# A minibinder against an actinomycete cupin

The starting design was a 63-residue minibinder with one short strand and four helices. Its strand paired with a strand near the C-terminus of the target, a cupin domain-containing protein from Actinomycetes, while its fourth helix and tail lay against the cupin's sheets.

Target: MLCDVTALTEAPASAGVLWKLSEPGRQLDANVVHLPPGRRVDPHVEPDLDVLLLVVAGDGTVTGSGGEENLTTGGLLWLPRGSRRALAAGEQGLSYVTVHRRRPGMTIRSRAT

Starting binder: QKSITLTQEQVDAILEKVMENGGELSKKLVKSYLEKFISEDELKKLDVDYEEVVKRMEFLLYQ

The two are predicted to dock like this:
Amino acid sequence: MLCDVTALTEAPASAGVLWKLSEPGRQLDANVVHLPPGRRVDPHVEPDLDVLLLVVAGDGTVTGSGGEENLTTGGLLWLPRGSRRALAAGEQGLSYVTVHRRRPGMTIRSRAT
Amino acid sequence: QKSITLTQEQVDAILEKVMENGGELSKKLVKSYLEKFISEDELKKLDVDYEEVVKRMEFLLYQ
């Protein structure tokens, strides 16, 4: 067993990532995330990864190109690569698990151009 | 246009270290970890926007 997601999200120790899959040689990444009440993830595009997102506690919203959708415990979302989305935690906060392919590397570009 | 590319393993290492430090990214933490792989002189020449890097890493974690 990797972690107890229910225990982690019943009394979250912090905001943000509560647990991250770190097994050597893995082909998948997974995270347990907690957003405190009113916390947001700003609009962004994930260009490389198809993401499954499972709501495990609390409530909130996801906003994409098709509009806003309510998130409740047990909700399973498909966030395809290239999609633009934003998340917002509701009054109870929002806790979820993400699963996707292992992340690619990152290019850091010069600001001075 | 100058750039540096972090490998998948280097990105993972930074993200894992951030988690060990309470789960929040900061410019100081990201800068200190990048300096382990890239010389201080090279980082200065690139004029890295650490605020942007932190934000991009947050999106990788929070999706």

Nothing here was measured, and all structures and outcomes are computed predictions. Each round made one or more replacements in the parent, meaning the best design so far. Residues belong to the binder unless marked as the target's.

## The strand pairing and helix 4

Round 1 made R56→K in helix 4, where arginine lay against target M106 and hydrogen-bonded to the backbone of target T107. Upon this replacement, the complex was predicted to form less readily. Lysine kept both contacts but sat near target R109, so charge repulsion may have contributed.

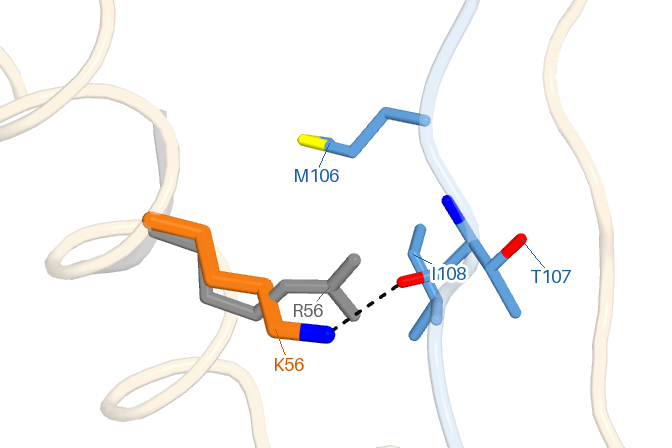
R56→K beside target M106, T107 and I108, with the old side chain gray, the new one orange and the target's residues blue. In every panel, a dashed line is a polar contact in that particular model; the discussion ignores those that don't recur across predictions.

Round 2 tried L6→S. This strand leucine paired its backbone with target M106 and touched target I108. For this variant, predicted binding deteriorated. Serine kept only the pairing, suggesting that hydrophobic bulk was useful here.

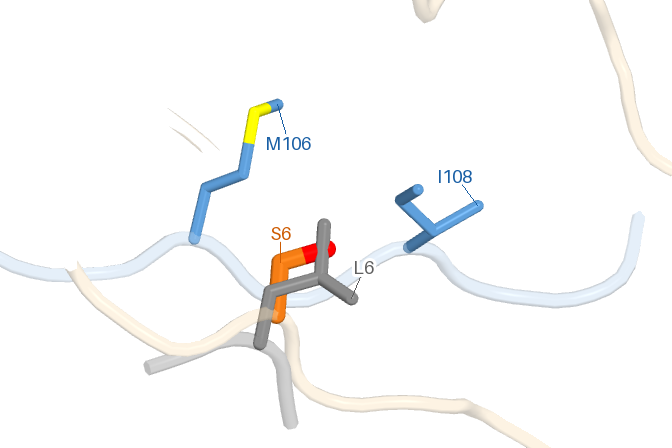
L6→S with target M106 and I108.

Round 3 introduced L61→E in helix 4, where leucine touched target V17 and K20. With it, the binder was expected to bind about equally well, and the parent stayed. Glutamate still touched target V17 and formed a salt bridge with target K20, perhaps compensating for lost packing.

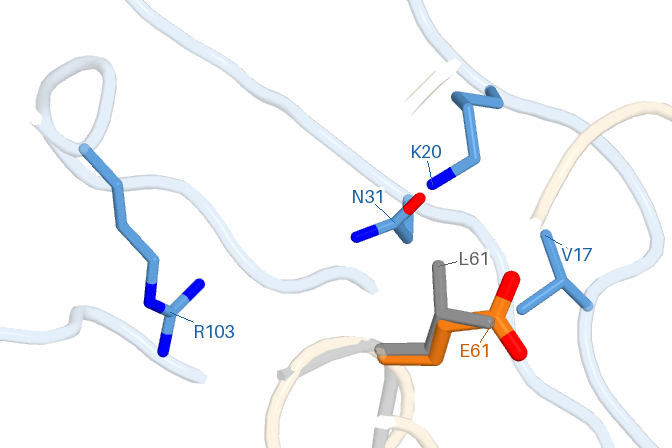
L61→E among target V17, K20, N31 and R103.

Round 4 evaluated V48→R, at a loop valine resting on target I108. Modelled binding was weaker than the parent's. Arginine lay against target R111 instead, apparently trading a hydrophobic contact for repulsion.

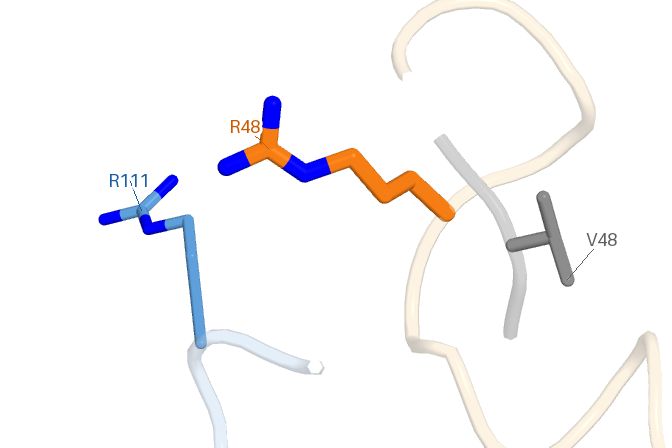
V48→R near target R111, with the old binder overlaid on the new pose.

Round 5 combined S3→T and L60→V. Serine touched target R109, while leucine met target R103 through packing and a backbone hydrogen bond. Upon these replacements, the modelled complex formed less readily. T3 added contact with target T107, T5 lost its hydrogen bond there, and V60 lacked the backbone bond. Either replacement could have been responsible.

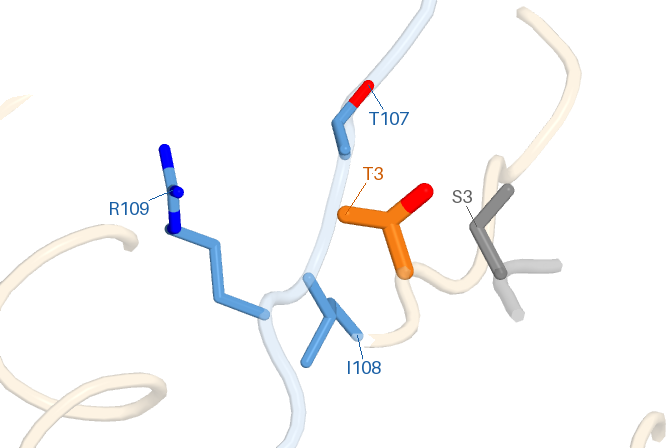
S3→T with target T107, I108 and R109.

Round 6 paired S3→M, beside target R109, with D49→E, at a loop salt bridge to target R111. For this pair, computed binding deteriorated. The bridge survived, but M3 reached target T107 and T5 again lost its bond. Larger residues at position 3 may crowd that spot, though neither was tested alone.

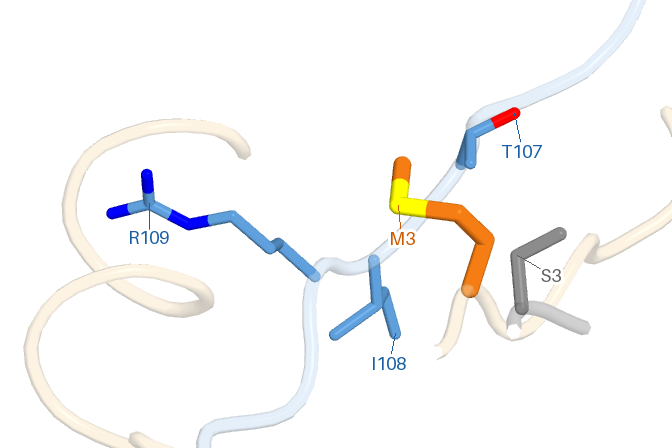
S3→M with target T107, I108 and R109.

## Helices 1 and 4

Round 7 made Q8→N and L60→Y. Glutamine in helix 1 lay along target R102 to P104, hydrogen-bonding to both arginines, and leucine touched target R103. With both replacements, the binder was expected to bind better, and it became the parent. N8 retained only target P104, while Y60 spanned target R103 and M106. The broader ring may have helped, but the two effects were not separated.

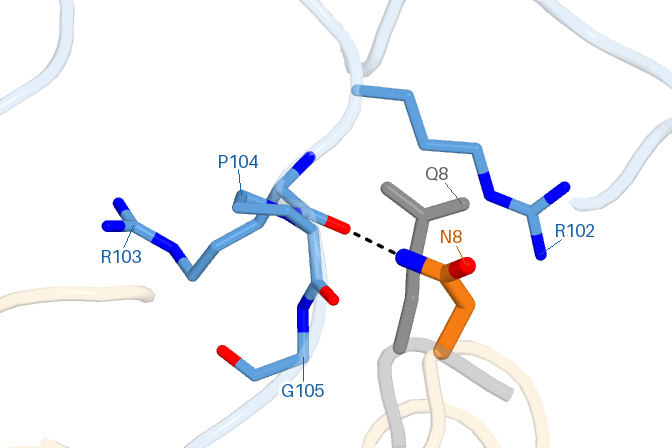
Q8→N beside target R102, R103, P104 and G105.

Round 8 evaluated M57→I, where methionine in helix 4 leaned on target M106. Predicted binding was stronger, and the replacement was carried forward. Isoleucine hardly reached that residue, and I4, L6 and V53 lost packing against target I108. Meanwhile, Y62 gained target L35 and Q63 hydrogen-bonded to target H100. The binder may have resettled, but the local contacts did not explain the gain.

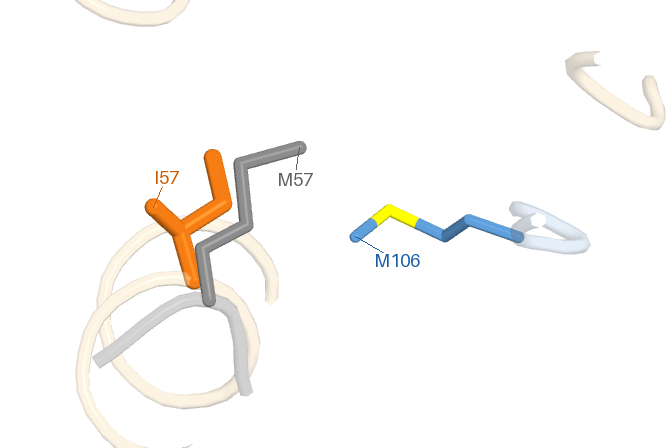
M57→I next to target M106.

Round 9 repeated R56→K on the new parent, whose arginine still contacted target M106 and T107. The complex was predicted to form about as readily, and arginine stayed. Lysine kept both contacts, now without approaching target R109, so its earlier cost seemed to depend on context.

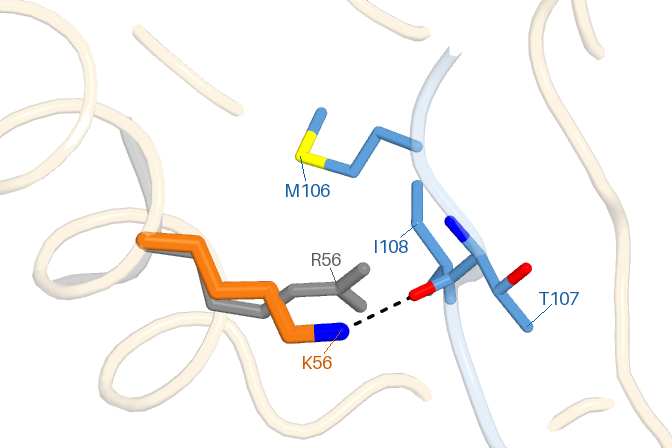
R56→K with target M106, T107 and I108.

Round 10 tried L15→G, at a helix 1 leucine lying against target K20. For this variant, predicted binding deteriorated sharply. Glycine scarcely reached the lysine, and V11 lost target M106. Removing the side chain probably cost both packing and helix stability.

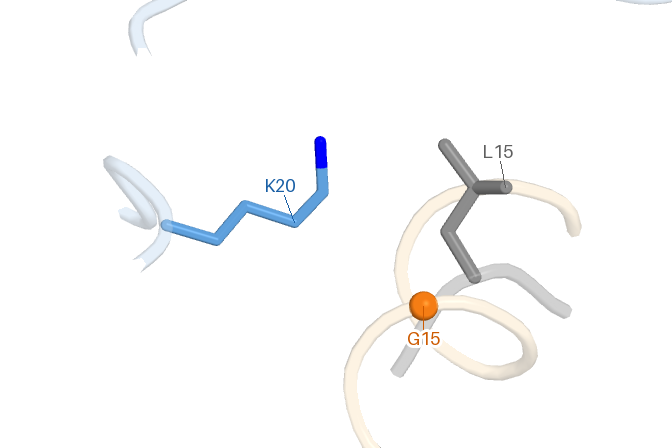
L15→G beside target K20.

## The cupin face and its surroundings

Round 11 combined M19→I and Q63→N. Methionine touched target V17, W19 and K20. The terminal glutamine touched target V51 and T98, hydrogen-bonded to target H100, and held target H44 and R85 through its backbone. With this pair, the binder was expected to bind better, and it became the parent.

I19 gave up target W19, while N63 exchanged target T98 and H100 for a hydrogen bond to target R103. The L61 backbone also gained a bond to target N31. The shorter terminal residue may have seated the helix better, though neither replacement can be credited alone.

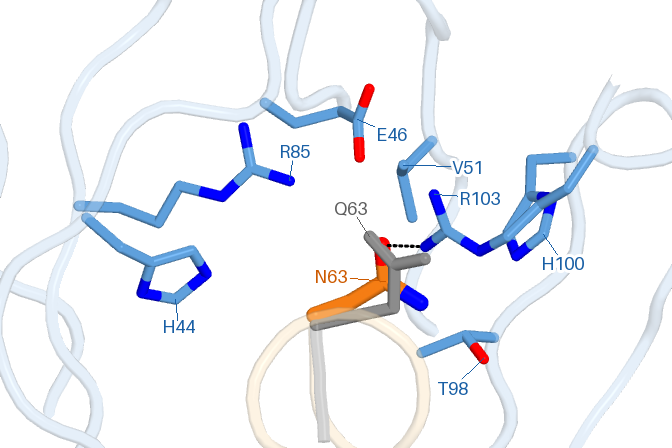
Q63→N among target H44, V51, R85, T98, H100 and R103.

Round 12 evaluated E16→D and F59→I. Glutamate only grazed target S22, whereas phenylalanine covered target V41, D42 and H44. Modelled binding was about as strong as the parent's, so neither was kept. D16 formed a salt bridge with target K20, and I59 retained only target H44. The effects may have cancelled, or both been small.

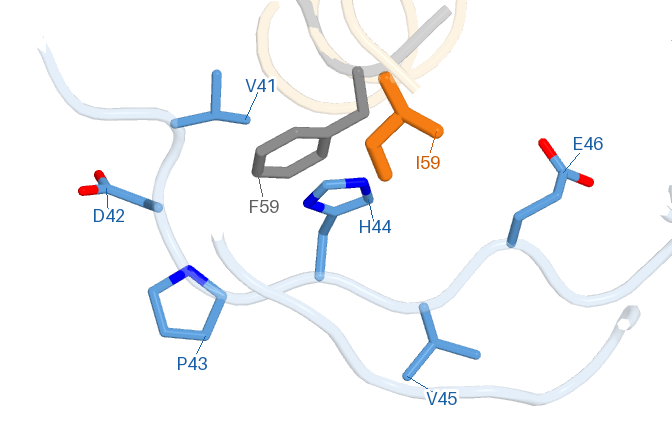
F59→I along target V41 to E46.

Round 13 made R56→E, at the arginine contacting target M106 and T107. Upon this charge reversal, the complex was predicted to form less readily. Glutamate kept the packing but lost the bond to the target T107 backbone, plausibly because its side chain, unlike arginine's or lysine's, cannot donate one.

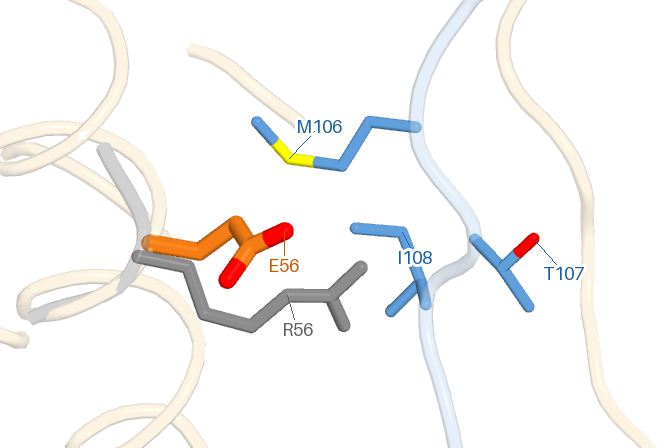
R56→E with target M106, T107 and I108.

Round 14 paired I4→Q with Y62→A. Isoleucine made a backbone pairing with target I108. Tyrosine nestled among target G16, V17, V33 and V41, with its backbone bonded to target Y96. For this variant, computed binding fell steeply. Q4 had no stable target contact, and A62 met target N31 and T98 instead. Two anchors seemed to be disrupted at once, leaving their shares unknown.

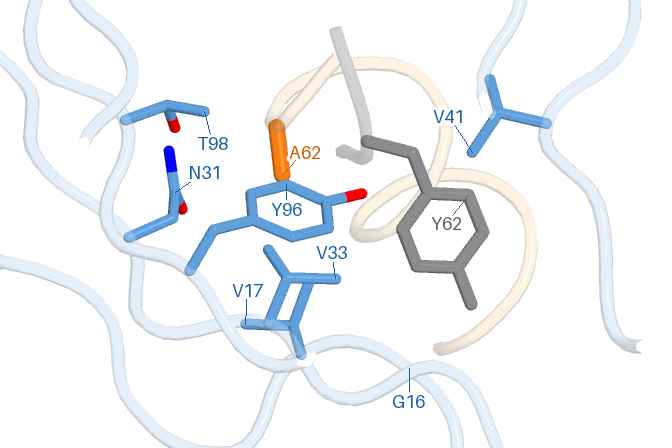
Y62→A among target G16, V17, N31, V33, V41, Y96 and T98.

Round 15 introduced D12→N and N63→Y. Aspartate formed salt bridges with target K20, R26 and R102, while asparagine contacted target H44, V51, R85 and R103. With both replaced, the binder was expected to bind worse. N12 lost the bridges, and Y63 lay against target H44, R85 and L87 with its backbone bonds rearranged. Lost charge, added bulk or both could explain it.

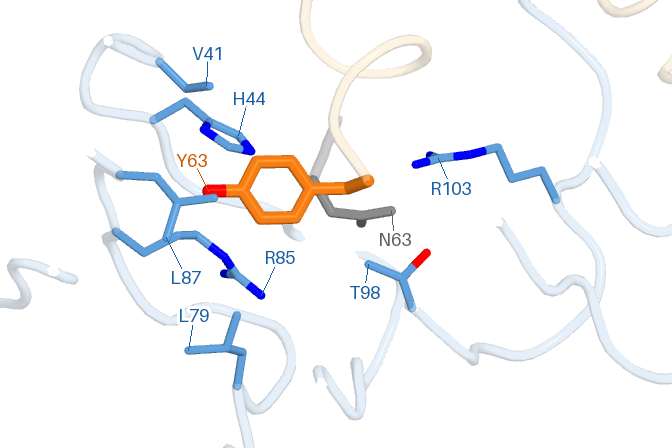
N63→Y among target V41, H44, L79, R85, L87, T98 and R103.

## The N-terminus and helix 4

Round 16 evaluated K2→D, where lysine made a backbone-to-backbone hydrogen bond with target S110. Predicted binding roughly matched that of the parent, which was retained. Aspartate made the same bond, presumably because it did not involve the side chain.

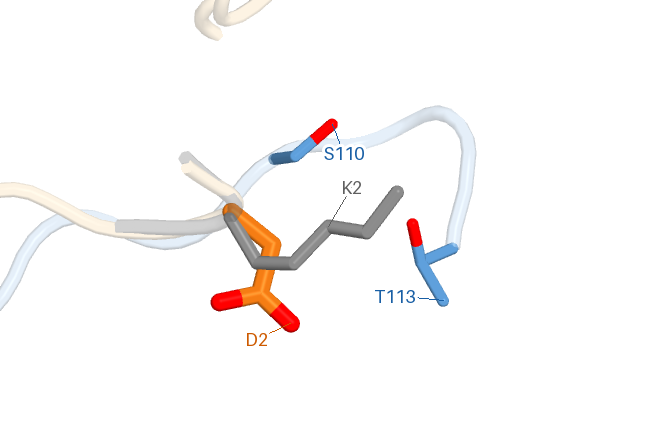
K2→D near target S110 and T113.

Round 17 combined K2→D, beside target S110, with F59→I, over target V41, D42 and H44. Upon these replacements, the modelled complex formed about as readily, and neither was adopted. D2 kept its bond, and I59 again touched only target H44. Since K2→D alone was neutral, the phenylalanine's wider coverage appeared dispensable.

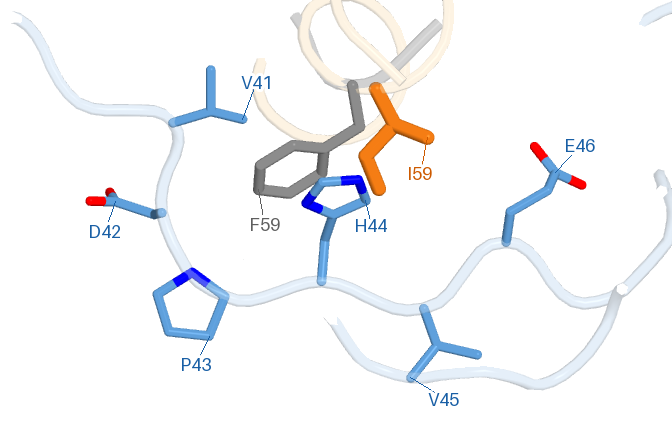
F59→I beside target V41 to E46.

## What this target wants

The best design emerged from round 11 and carried Q8→N, M19→I, M57→I, L60→Y and Q63→N. It was predicted to bind far better than the start, with a confidently modelled interface.

Best binder: QKSITLTNEQVDAILEKVIENGGELSKKLVKSYLEKFISEDELKKLDVDYEEVVKRIEFYLYN

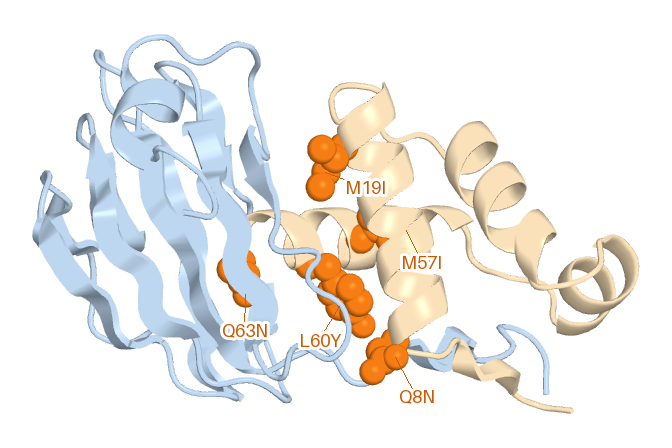
The whole complex, with the target pale blue, the binder pale orange and side chains changed from the start as orange spheres.

Along target M106 to S110, the predictions favor an intact backbone pairing, supported by hydrophobic L6 and V48 and a hydrogen-bond donor at 56. In helix 1, they favor leucine at 15 against target K20, and in helix 4, isoleucine over methionine at 57.

Less certainly, because the evidence came from paired replacements, they favor an acid at 12 facing the target's basic cluster, isoleucine at 4 and 19, tyrosine at 60 and 62, and asparagine at 8 and 63. Positions 2, 59 and 61 tolerated the alternatives tried.

The predictions argue against glycine at 15, serine at 6, an acid at 56 and arginine at 48 near target R111. More tentatively, they discourage added bulk at 3 or 63 and removal of the ring at 62.